Nanobody mutants against a bacterial ABM domain-containing protein

Target, a bacterial ABM domain-containing protein: MIIILARINVRPEKRRELRLTFQAIVEQLRKERGCLRANFYQAAENENEFLVVEEWATHKDTNDHLASDLITVLIGAGSLMVRPPEIMIHTVNNSKKFGSDYQ

Starting nanobody, numbered sequentially along the chain: QVQLQESGGGLVQAGGSLRLSCAASGIDGEILFMAWYRQTPGKQRERIAIILSDGRIRYVDSVKGRFTISRDDAKNTMYLQMNSLIPEDTAVYYCNLFELLRGRATFFWGRGTQVTVSS

A model of the two together, with the target as the first chain:
């Protein structure tokens, strides 16, 4: 499983435009092969800070996604941001749910 | 720090060919992909060809069958063979590289090389 995290700091006057843009893109991402999850979050402590969380089943699906429109959107959206987005990509070798399965 | 240097641009007549090169240096992490973009005045950059780390290649329809992307891993150099050029191919061509280093993914750009196709 692959997790992609993109941290975004928007220019305050561009916040609505960025929010609408990424809300539309996240819906399209969820339809892509191997996308297990795609969400767009606003930080409670900073209204100009956003996080995109993506979860992909395989490296192949992740590479296909990275080769699609996301990078083009990030380039085009750079004018809305105070600095380039911080992108982290994590390979998850093992996952466990904590909760009801132990009760 | 990754640096990209394009070369091979120039003036060519319609129907002609050019080969672009992109030399990459300063790579400390994994290359996720390399790509060619082009930009005409007043328009956004368009990605025209991409080569993934697993060797898969994709093109936009407007260049399929005319352009060929390739990569020499030993030299960290990417190429774009452009055949059957038409005036609509006139643009600045940019090399793009996406690097993964310690979980951080960063894209880098070259300064671009001009291709001009005269009719």
């Amino acid at each position: 499983m692959i997790i992609i995290l993109a941290r975004i700091n928007v220019r305050p006057e561009k916040r609505r435009e960025l929010r609408l843009t990424f809300q539309a893109i996240v819906e399209q991402l969820r339809k892509e092969r191997g996308c297990l999850r795609a969400n767009f979050y606003q930080a409670a402590e900073n209204e100009n800070e956003f996080l995109v969380v993506e979860e992909w089943a395989t490296h192949k699906d992740t590479n296909d996604h990275l080769a699609s429109d996301l990078i083009t959107v990030l380039i085009g959206a750079g004018s809305l941001m105070v600095r380039p987005p911080e992108i982290m990509i994590h390979t998850v070798n093992n996952s466990k749910k904590f909760g009801s399965d132990y009760q | 720090q990754v640096q990209l240097q394009e070369s091979g641009g120039g003036l060519v007549q319609a129907g002609g060919s050019l080969r672009l090169s992109c030399a990459a240096s300063g790579i400390d992490g994994e290359i996720l992909f390399m790509a060619w973009y082009r930009q005409t005045p007043g328009k956004q950059r368009e990605r025209i060809a991409i080569i993934l780390s697993d060797g898969r290649i994709r093109y936009v329809d407007s260049v399929k069958g005319r352009f060929t992307i390739s990569r020499d891993d030993a030299k960290n150099t990417m190429y774009l063979q452009m055949n059957s050029l038409i005036p609509e191919d006139t643009a600045v061509y940019y090399c793009n590289l996406f690097e993964l280093l310690r979980g951080r993914a960063t894209f880098f750009w070259g300064r671009g090389t001009q291709v001009t196709v005269s009719s």

All structures and changes in binding described here were predicted by computation, and none was measured.

1. The first mutant was L52T/R102L. In the binder, Leu52 of CDR2 lay against the target's helical residues Asn63 and Ala67, while Arg102 of CDR3 only grazed target Met88. Predicted affinity was about the same, and the starting design remained the baseline. Both new side chains made only faint contact with those partners. Binder Arg47 traded its packing against target Ala67 for a salt bridge with Asp69, and binder Arg104 lost target Glu86, so gains and losses may have cancelled.

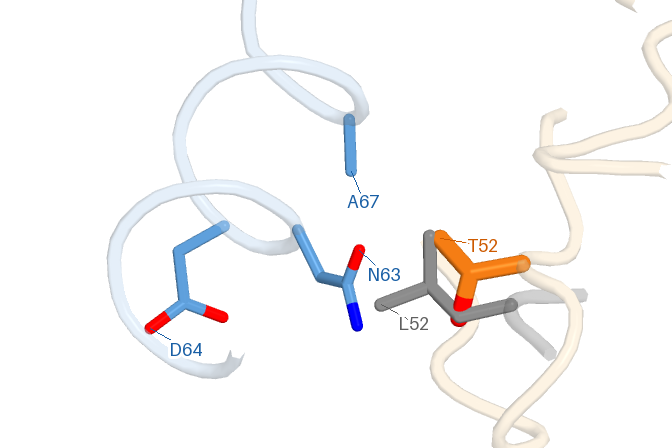
L52T beside target Asn63, Asp64 and Ala67, with the old side chain gray, the new one orange and target residues blue, as in all close-ups. The close-ups each come from a single predicted structure, whose polar contacts are dashed; the text goes by what most predictions agree on, which may be fewer bonds.

2. L32N replaced a CDR1 leucine that lightly touched target Leu66 and Ile89. The modelled interaction got weaker. Asn32 brushed target Asn63 and Leu66 without forming a hydrogen bond. An amide probably suited this hydrophobic spot less well than leucine, even though the original contact was slight.

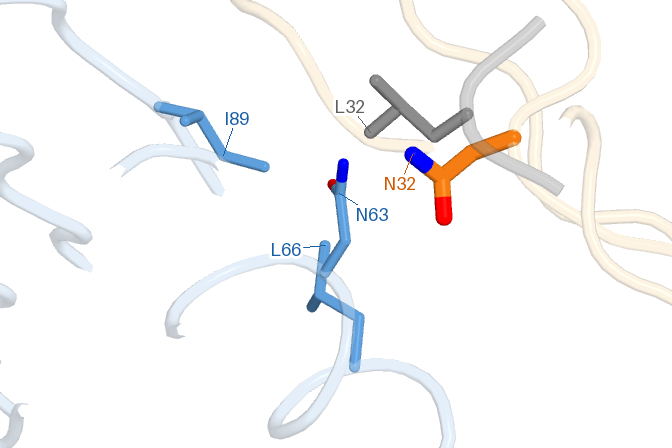
L32N with target Asn63, Leu66 and Ile89.

3. A105Y/F107I altered CDR3. Ala105 formed a backbone hydrogen bond with Ile87 of the target's strand and nestled against Ile87 and Ile89, while Phe107 rested on the target's helical Ile75. Predicted affinity was far lower, and the binder could not be placed reliably. Tyrosine may have been too large to let the backbones pair, although the smaller residue at 107 could also have contributed.

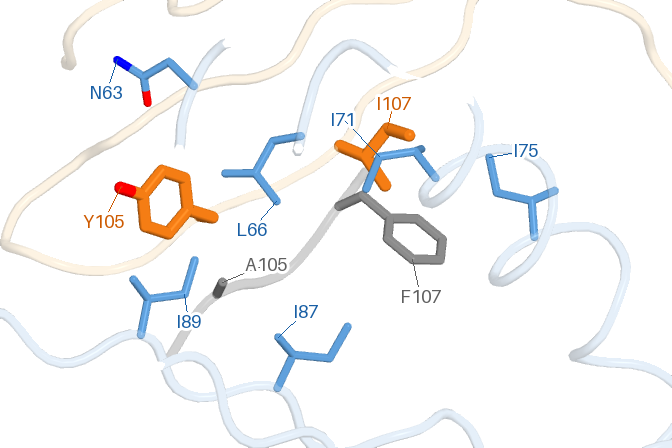
A105Y/F107I with target Asn63, Leu66, Ile71, Ile75, Ile87 and Ile89.

4. L32H/F33I changed neighbouring CDR1 residues: Leu32, at the edge of target Leu66 and Ile89, and Phe33, which covered target Leu66 and Ile71. The modelled interaction became much weaker. His32 and binder Ser53 each gained a hydrogen bond to target Asn63, and Ile33 kept Leu66 but not Ile71. The new polar contacts apparently did not make up for lost hydrophobic contact, though neither edit was tested alone.

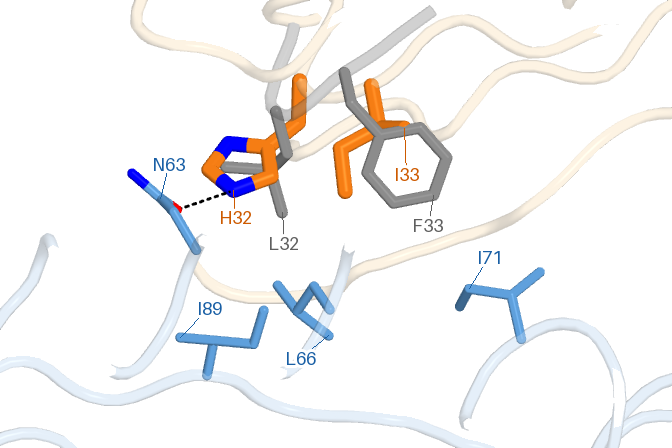
L32H/F33I with target Asn63, Leu66, Ile71 and Ile89.

5. L52W/R104L combined a change at Leu52, which contacted target Asn63 and Ala67, with one at CDR3 Arg104, which lay along target Glu86 and Met88 and formed a salt bridge with the glutamate. A large fall in predicted affinity followed. Trp52 retained only Ala67, and Leu104 only Met88. Binder Arg47 shifted from target Ala67 to Asp69, Phe33 lost target Leu66, and Arg58 lost its salt bridge to target Asp64. The bulky indole may have displaced the binder from the helix, compounding the loss of charge pairing at the strand.

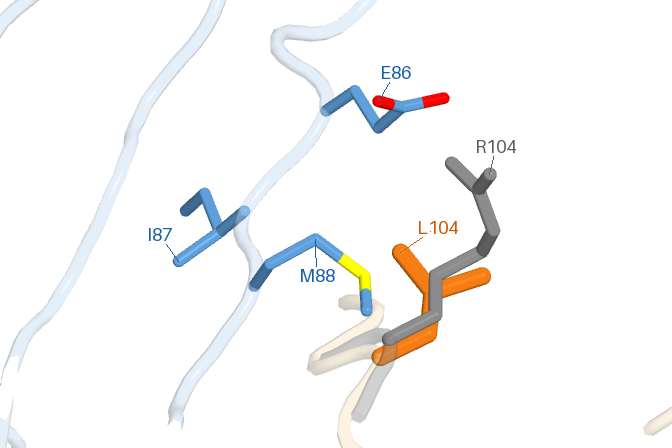
R104L with target Glu86, Ile87 and Met88.

6. In L32P/R58K, proline replaced the leucine that skimmed target Leu66 and Ile89, and lysine replaced the CDR2 arginine paired with target Asp64. Predicted affinity was lower. Pro32 just reached target Asn63, and Lys58 held no consistent contact despite keeping the positive charge. Binder Phe33 gained target Ala67 and Arg47 gained a salt bridge with target Asp69, but these seemingly did not offset the changes at the edited sites.

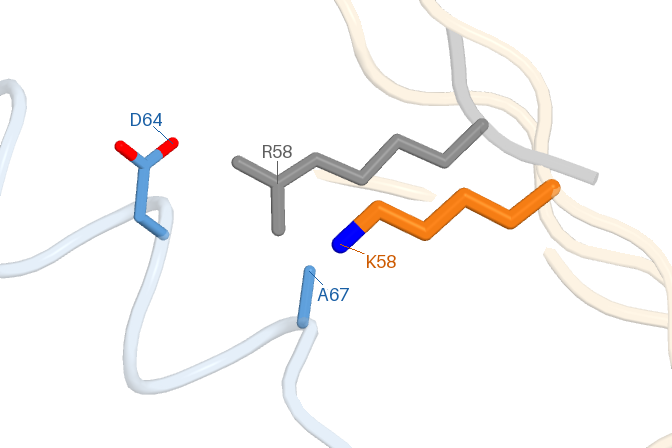
R58K with target Asp64 and Ala67.

7. L52F on its own put an aromatic ring where leucine had met target Asn63 and Ala67. This weakened the modelled interaction. Phe52 still leaned on Ala67 but no longer reached Asn63, suggesting that a rigid ring fitted this part of the helix less well.

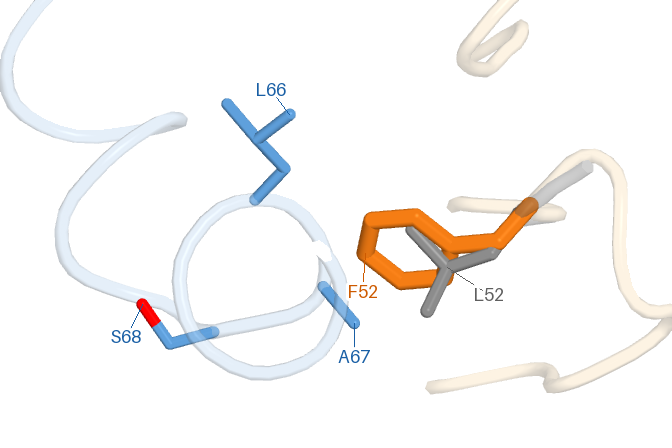
L52F with target Leu66, Ala67 and Ser68, with the earlier binder superimposed on the new pose.

8. L52Y replaced the same leucine, next to target Asn63 and Ala67, with a hydroxyl-bearing ring. Predicted affinity fell, and the starting design was still the baseline. Tyr52 contacted Ala67 and hydrogen-bonded to its backbone, but Asn63 was lost. Binder Arg47 gained a salt bridge with target Asp69, while Arg58 lost its own with target Asp64. Every aromatic residue tried at 52 had given up Asn63, which pointed to a limit on size.

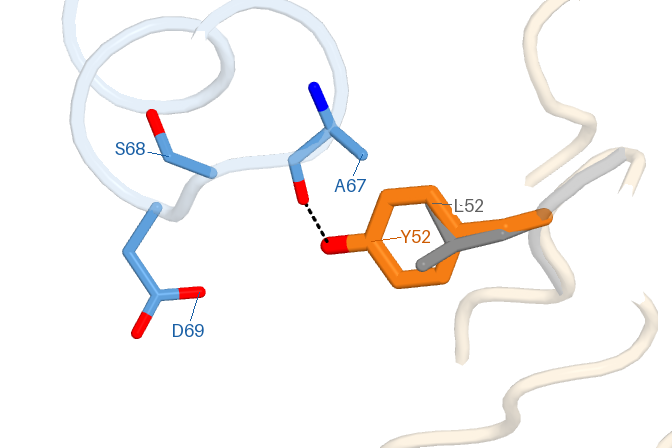
L52Y with target Ala67, Ser68 and Asp69, with the earlier binder superimposed on the new pose.

9. F33T/F98M removed two binder rings from the target's helical face: Phe33 had contacted target Leu66 and Ile71, and CDR3 Phe98 had also pressed on Leu66. The modelled interaction got stronger, and this mutant became the baseline. Met98 preserved the contact with Leu66, which Thr33 touched only lightly. No added contact explained the gain. A smaller residue paired with a flexible one may have relieved crowding around Leu66, but their contributions could not be separated.

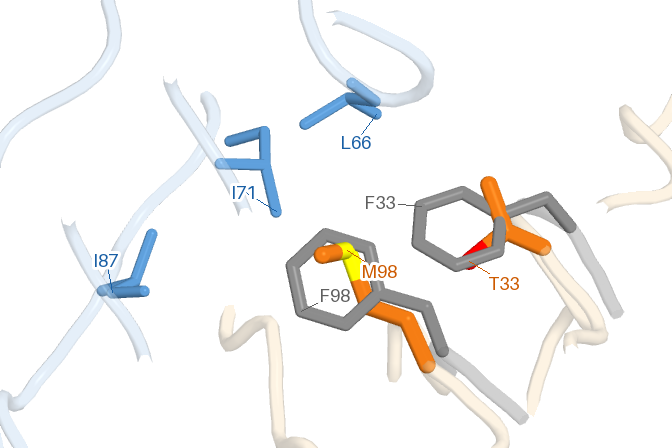
F33T/F98M with target Leu66, Ile71 and Ile87.

10. G103E/A105F changed the CDR3 residues that paired with the target's strand. Gly103 made a backbone hydrogen bond to target Ile89, and Ala105 made one to Ile87 while its methyl group sat against both isoleucines. Predicted affinity dropped sharply, and no dependable binding pose emerged. As in mutant 3, a ring at 105 may have blocked strand pairing, though an effect of Glu103 could not be excluded.

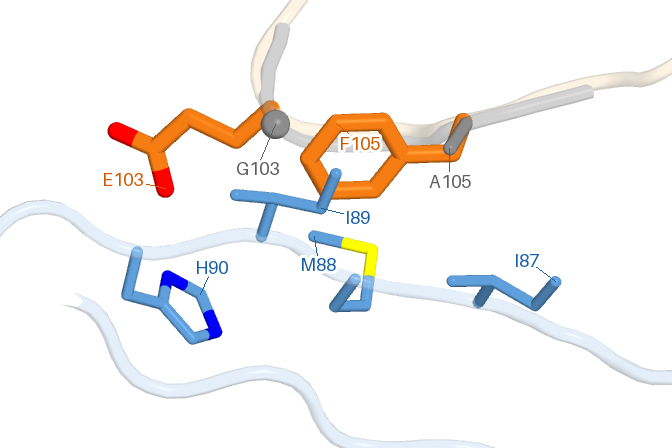
G103E/A105F with target Ile87, Met88, Ile89 and His90, with the mutant overlaid on the earlier design's pose.

11. R102I/G103L made adjacent CDR3 positions hydrophobic. Arg102 had been marginally in contact with target Met88, and Gly103 had bonded to the backbone of target Ile89. The result was a much weaker modelled interaction. Ile102 remained marginal, whereas Leu103 kept the backbone bond and added packing against Met88. These contacts did not account for the loss; the branched side chains may have strained the loop.

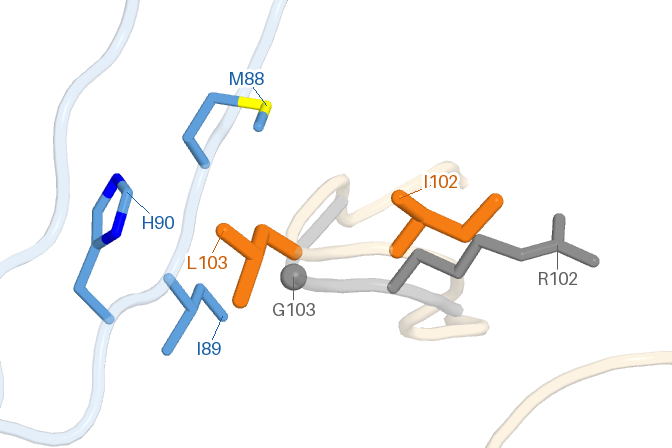
R102I/G103L with target Met88, Ile89 and His90.

12. R58Y replaced an arginine that, in the current baseline, rested against target Ala67. Predicted affinity was much lower. Tyr58 also contacted Ala67, but framework Arg47 of the binder lost its packing against target Thr72. That change seemed small for so large an effect. Removing a positive charge near the target's acidic Asp64 may have mattered, although lysine had not reproduced the arginine's contact in mutant 6.

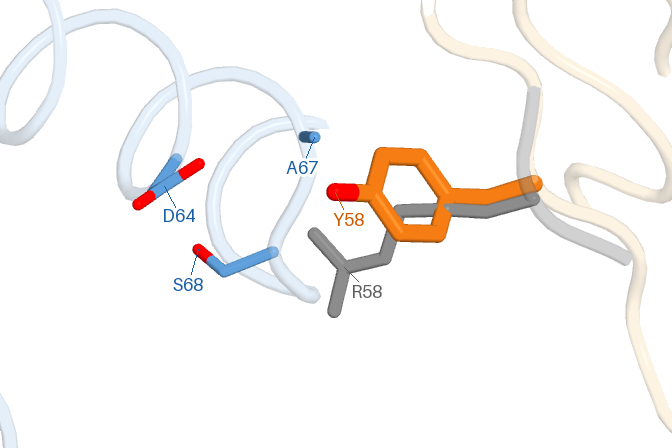
R58Y with target Asp64, Ala67 and Ser68.

13. A105D changed only the alanine that was backbone-bonded to target Ile87 and tucked against Ile87 and Ile89. The modelled interaction was far weaker, and the prediction settled on no trustworthy complex. Burying a carboxylate against isoleucines would be costly. Together with the tyrosine and phenylalanine mutants, this suggested that position 105 needed a small, nonpolar side chain.

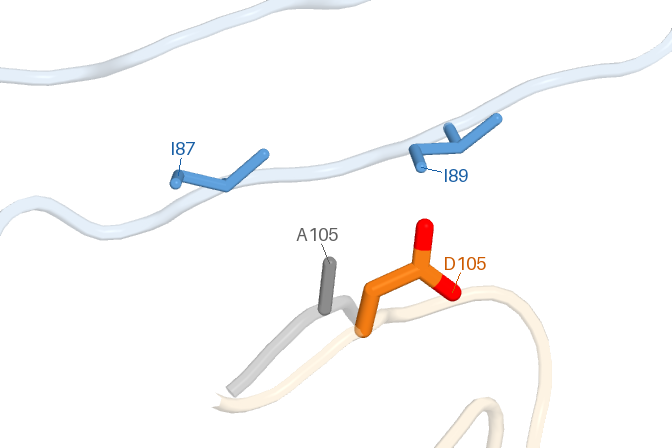
A105D with target Ile87 and Ile89, with the mutant overlaid on the earlier design's pose.

14. L52N introduced an amide in place of Leu52, which in this baseline contacted only target Ala67. Predicted affinity was higher, and the edit was carried forward with F33T/F98M. Asn52 lay against target Asn63 and hydrogen-bonded to its backbone. Binder Ser53 also bonded to Asn63, Thr33 settled onto target Leu66, and Arg47 exchanged target Ala67 for a salt bridge with Asp69, while framework Tyr37 lost target Ile75. Asparagine probably suited the site because it was compact enough to approach the helix and, unlike the threonine of mutant 1, made a hydrogen bond there.

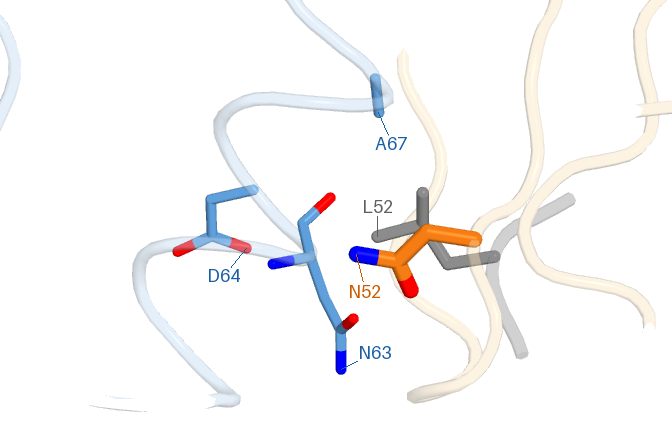
L52N with target Asn63, Asp64 and Ala67.

15. D54T/F107S replaced CDR2 Asp54, which touched and hydrogen-bonded to target Asn63, and Phe107, which now spanned target Ile71 and Ile75. The modelled interaction weakened greatly. Thr54 and Ser107 kept only glancing contact with Asn63 and Ile75, respectively. Binder Met98 moved from target Leu66 to Ile75, and Arg47 gained a hydrogen bond to target Thr72. Losing a polar anchor and a hydrophobic cover together was the likely cause, in unknown proportions.

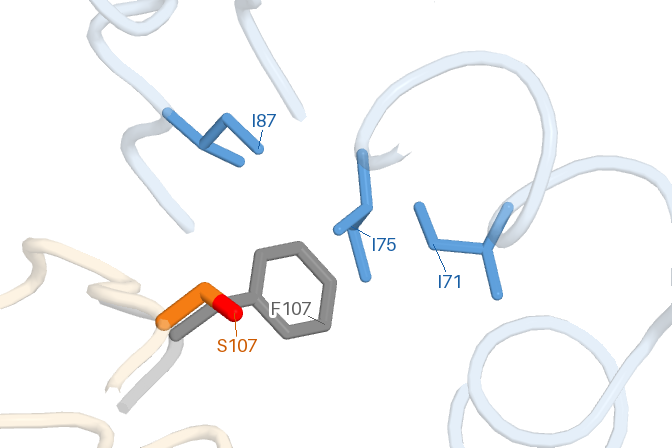
F107S with target Ile71, Ile75 and Ile87.

16. S53R/G103N altered CDR2 Ser53, hydrogen-bonded to target Asn63, and Gly103, backbone-bonded to target Ile89. Predicted affinity rose, and both edits joined the baseline. Arg53 lay against Asn63 without the hydrogen bond, and framework Trp109 lost target Ile75. Asn103 preserved the backbone pairing and added both packing and a hydrogen bond with target His90. A short polar side chain may therefore have suited 103 better than the leucine of mutant 11, although Arg53 could have shared in the gain.

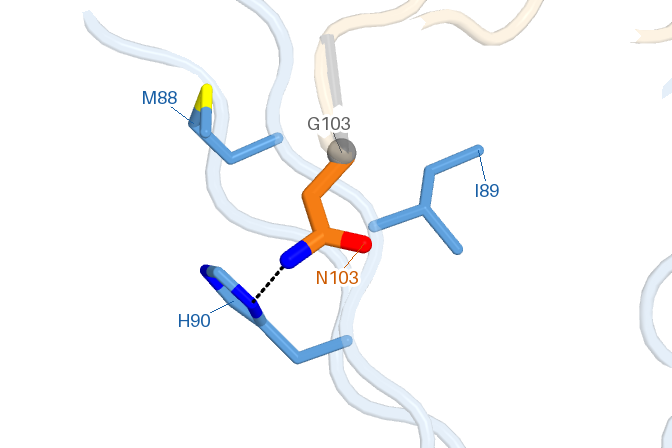
G103N with target Met88, Ile89 and His90.

17. R56P/F107I changed CDR2 Arg56, which lay against target Asp64 in a salt bridge but was also near the target's positively charged Arg33 and Lys60, and Phe107, which covered target Ile71 and Ile75. The modelled interaction got weaker. Pro56 scarcely reached target Asp64 and Ala67, and Ile107 kept only Ile75. Binder Arg53 and Asp54 lost their packing against target Asn63. Like-charge repulsion was relieved at both 54 and 56, but apparently not enough to repay the lost salt bridge and packing.

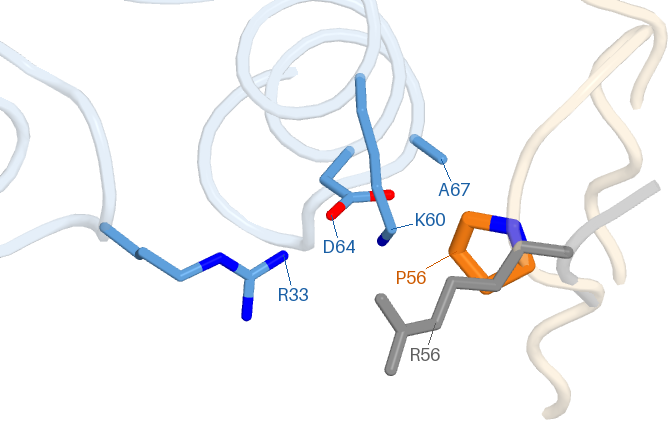
R56P with target Arg33, Lys60, Asp64 and Ala67.

18. R56Y/N103W placed aromatic residues at Arg56, the salt-bridge partner of target Asp64, and at Asn103, which bonded to target His90 and the backbone of Ile89. Predicted affinity was far lower, leaving the baseline unchanged. Tyr56 still touched Asp64 but could not pair with its charge. Trp103 kept the backbone bond and lay across target Met88 and His90, without the hydrogen bond to the histidine. Aromatic packing seemed a poor substitute for these polar contacts, though the edits were not tested separately.

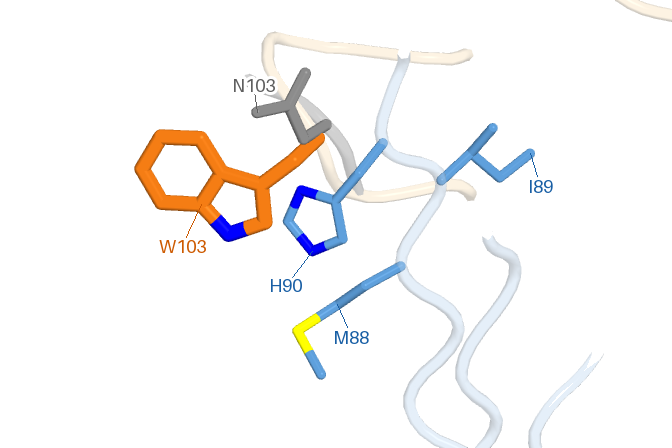
N103W with target Met88, Ile89 and His90.

The best design was mutant 16, which carried F33T/L52N/S53R/F98M/G103N. Its interface was predicted with confidence, and its predicted affinity was far higher than that of the starting nanobody.

Final sequence: QVQLQESGGGLVQAGGSLRLSCAASGIDGEILTMAWYRQTPGKQRERIAIINRDGRIRYVDSVKGRFTISRDDAKNTMYLQMNSLIPEDTAVYYCNLMELLRNRATFFWGRGTQVTVSS

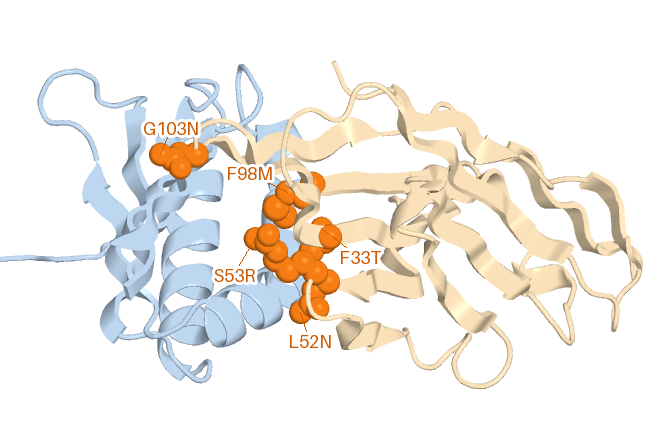
The whole final complex, with the target pale blue, the binder pale orange and side chains that differ from the start shown as orange spheres.

The predictions favored a binder that engaged both the target's strand and its helical face. At the strand, binder positions 103 and 105 paired with the backbone of target Ile89 and Ile87. Position 105 was best left as alanine, since every mutant with a ring or a charge there lost its pose. The best design also used Asn103 to bond to target His90 and Arg104 to pair with target Glu86.

On the helical face, the predictions favored compact polar residues near target Asn63, namely Asn52 and Asp54, with Arg53 alongside. Arg56 and Arg47 supplied positive charge for target Asp64 and Asp69, and Arg58 was best retained although it had no steady contact in the final complex. Target Leu66 was accommodated by Leu32, Thr33 and Met98, while target Ile71 and Ile75 were covered by the ring of Phe107.

The predictions disfavored aromatic residues at binder positions 52 and 58 and asparagine at 32. Mutants with large hydrophobic residues at 103, a smaller residue at 107 or no arginine at 56 also had lower predicted affinity, though each carried a second edit that could have contributed.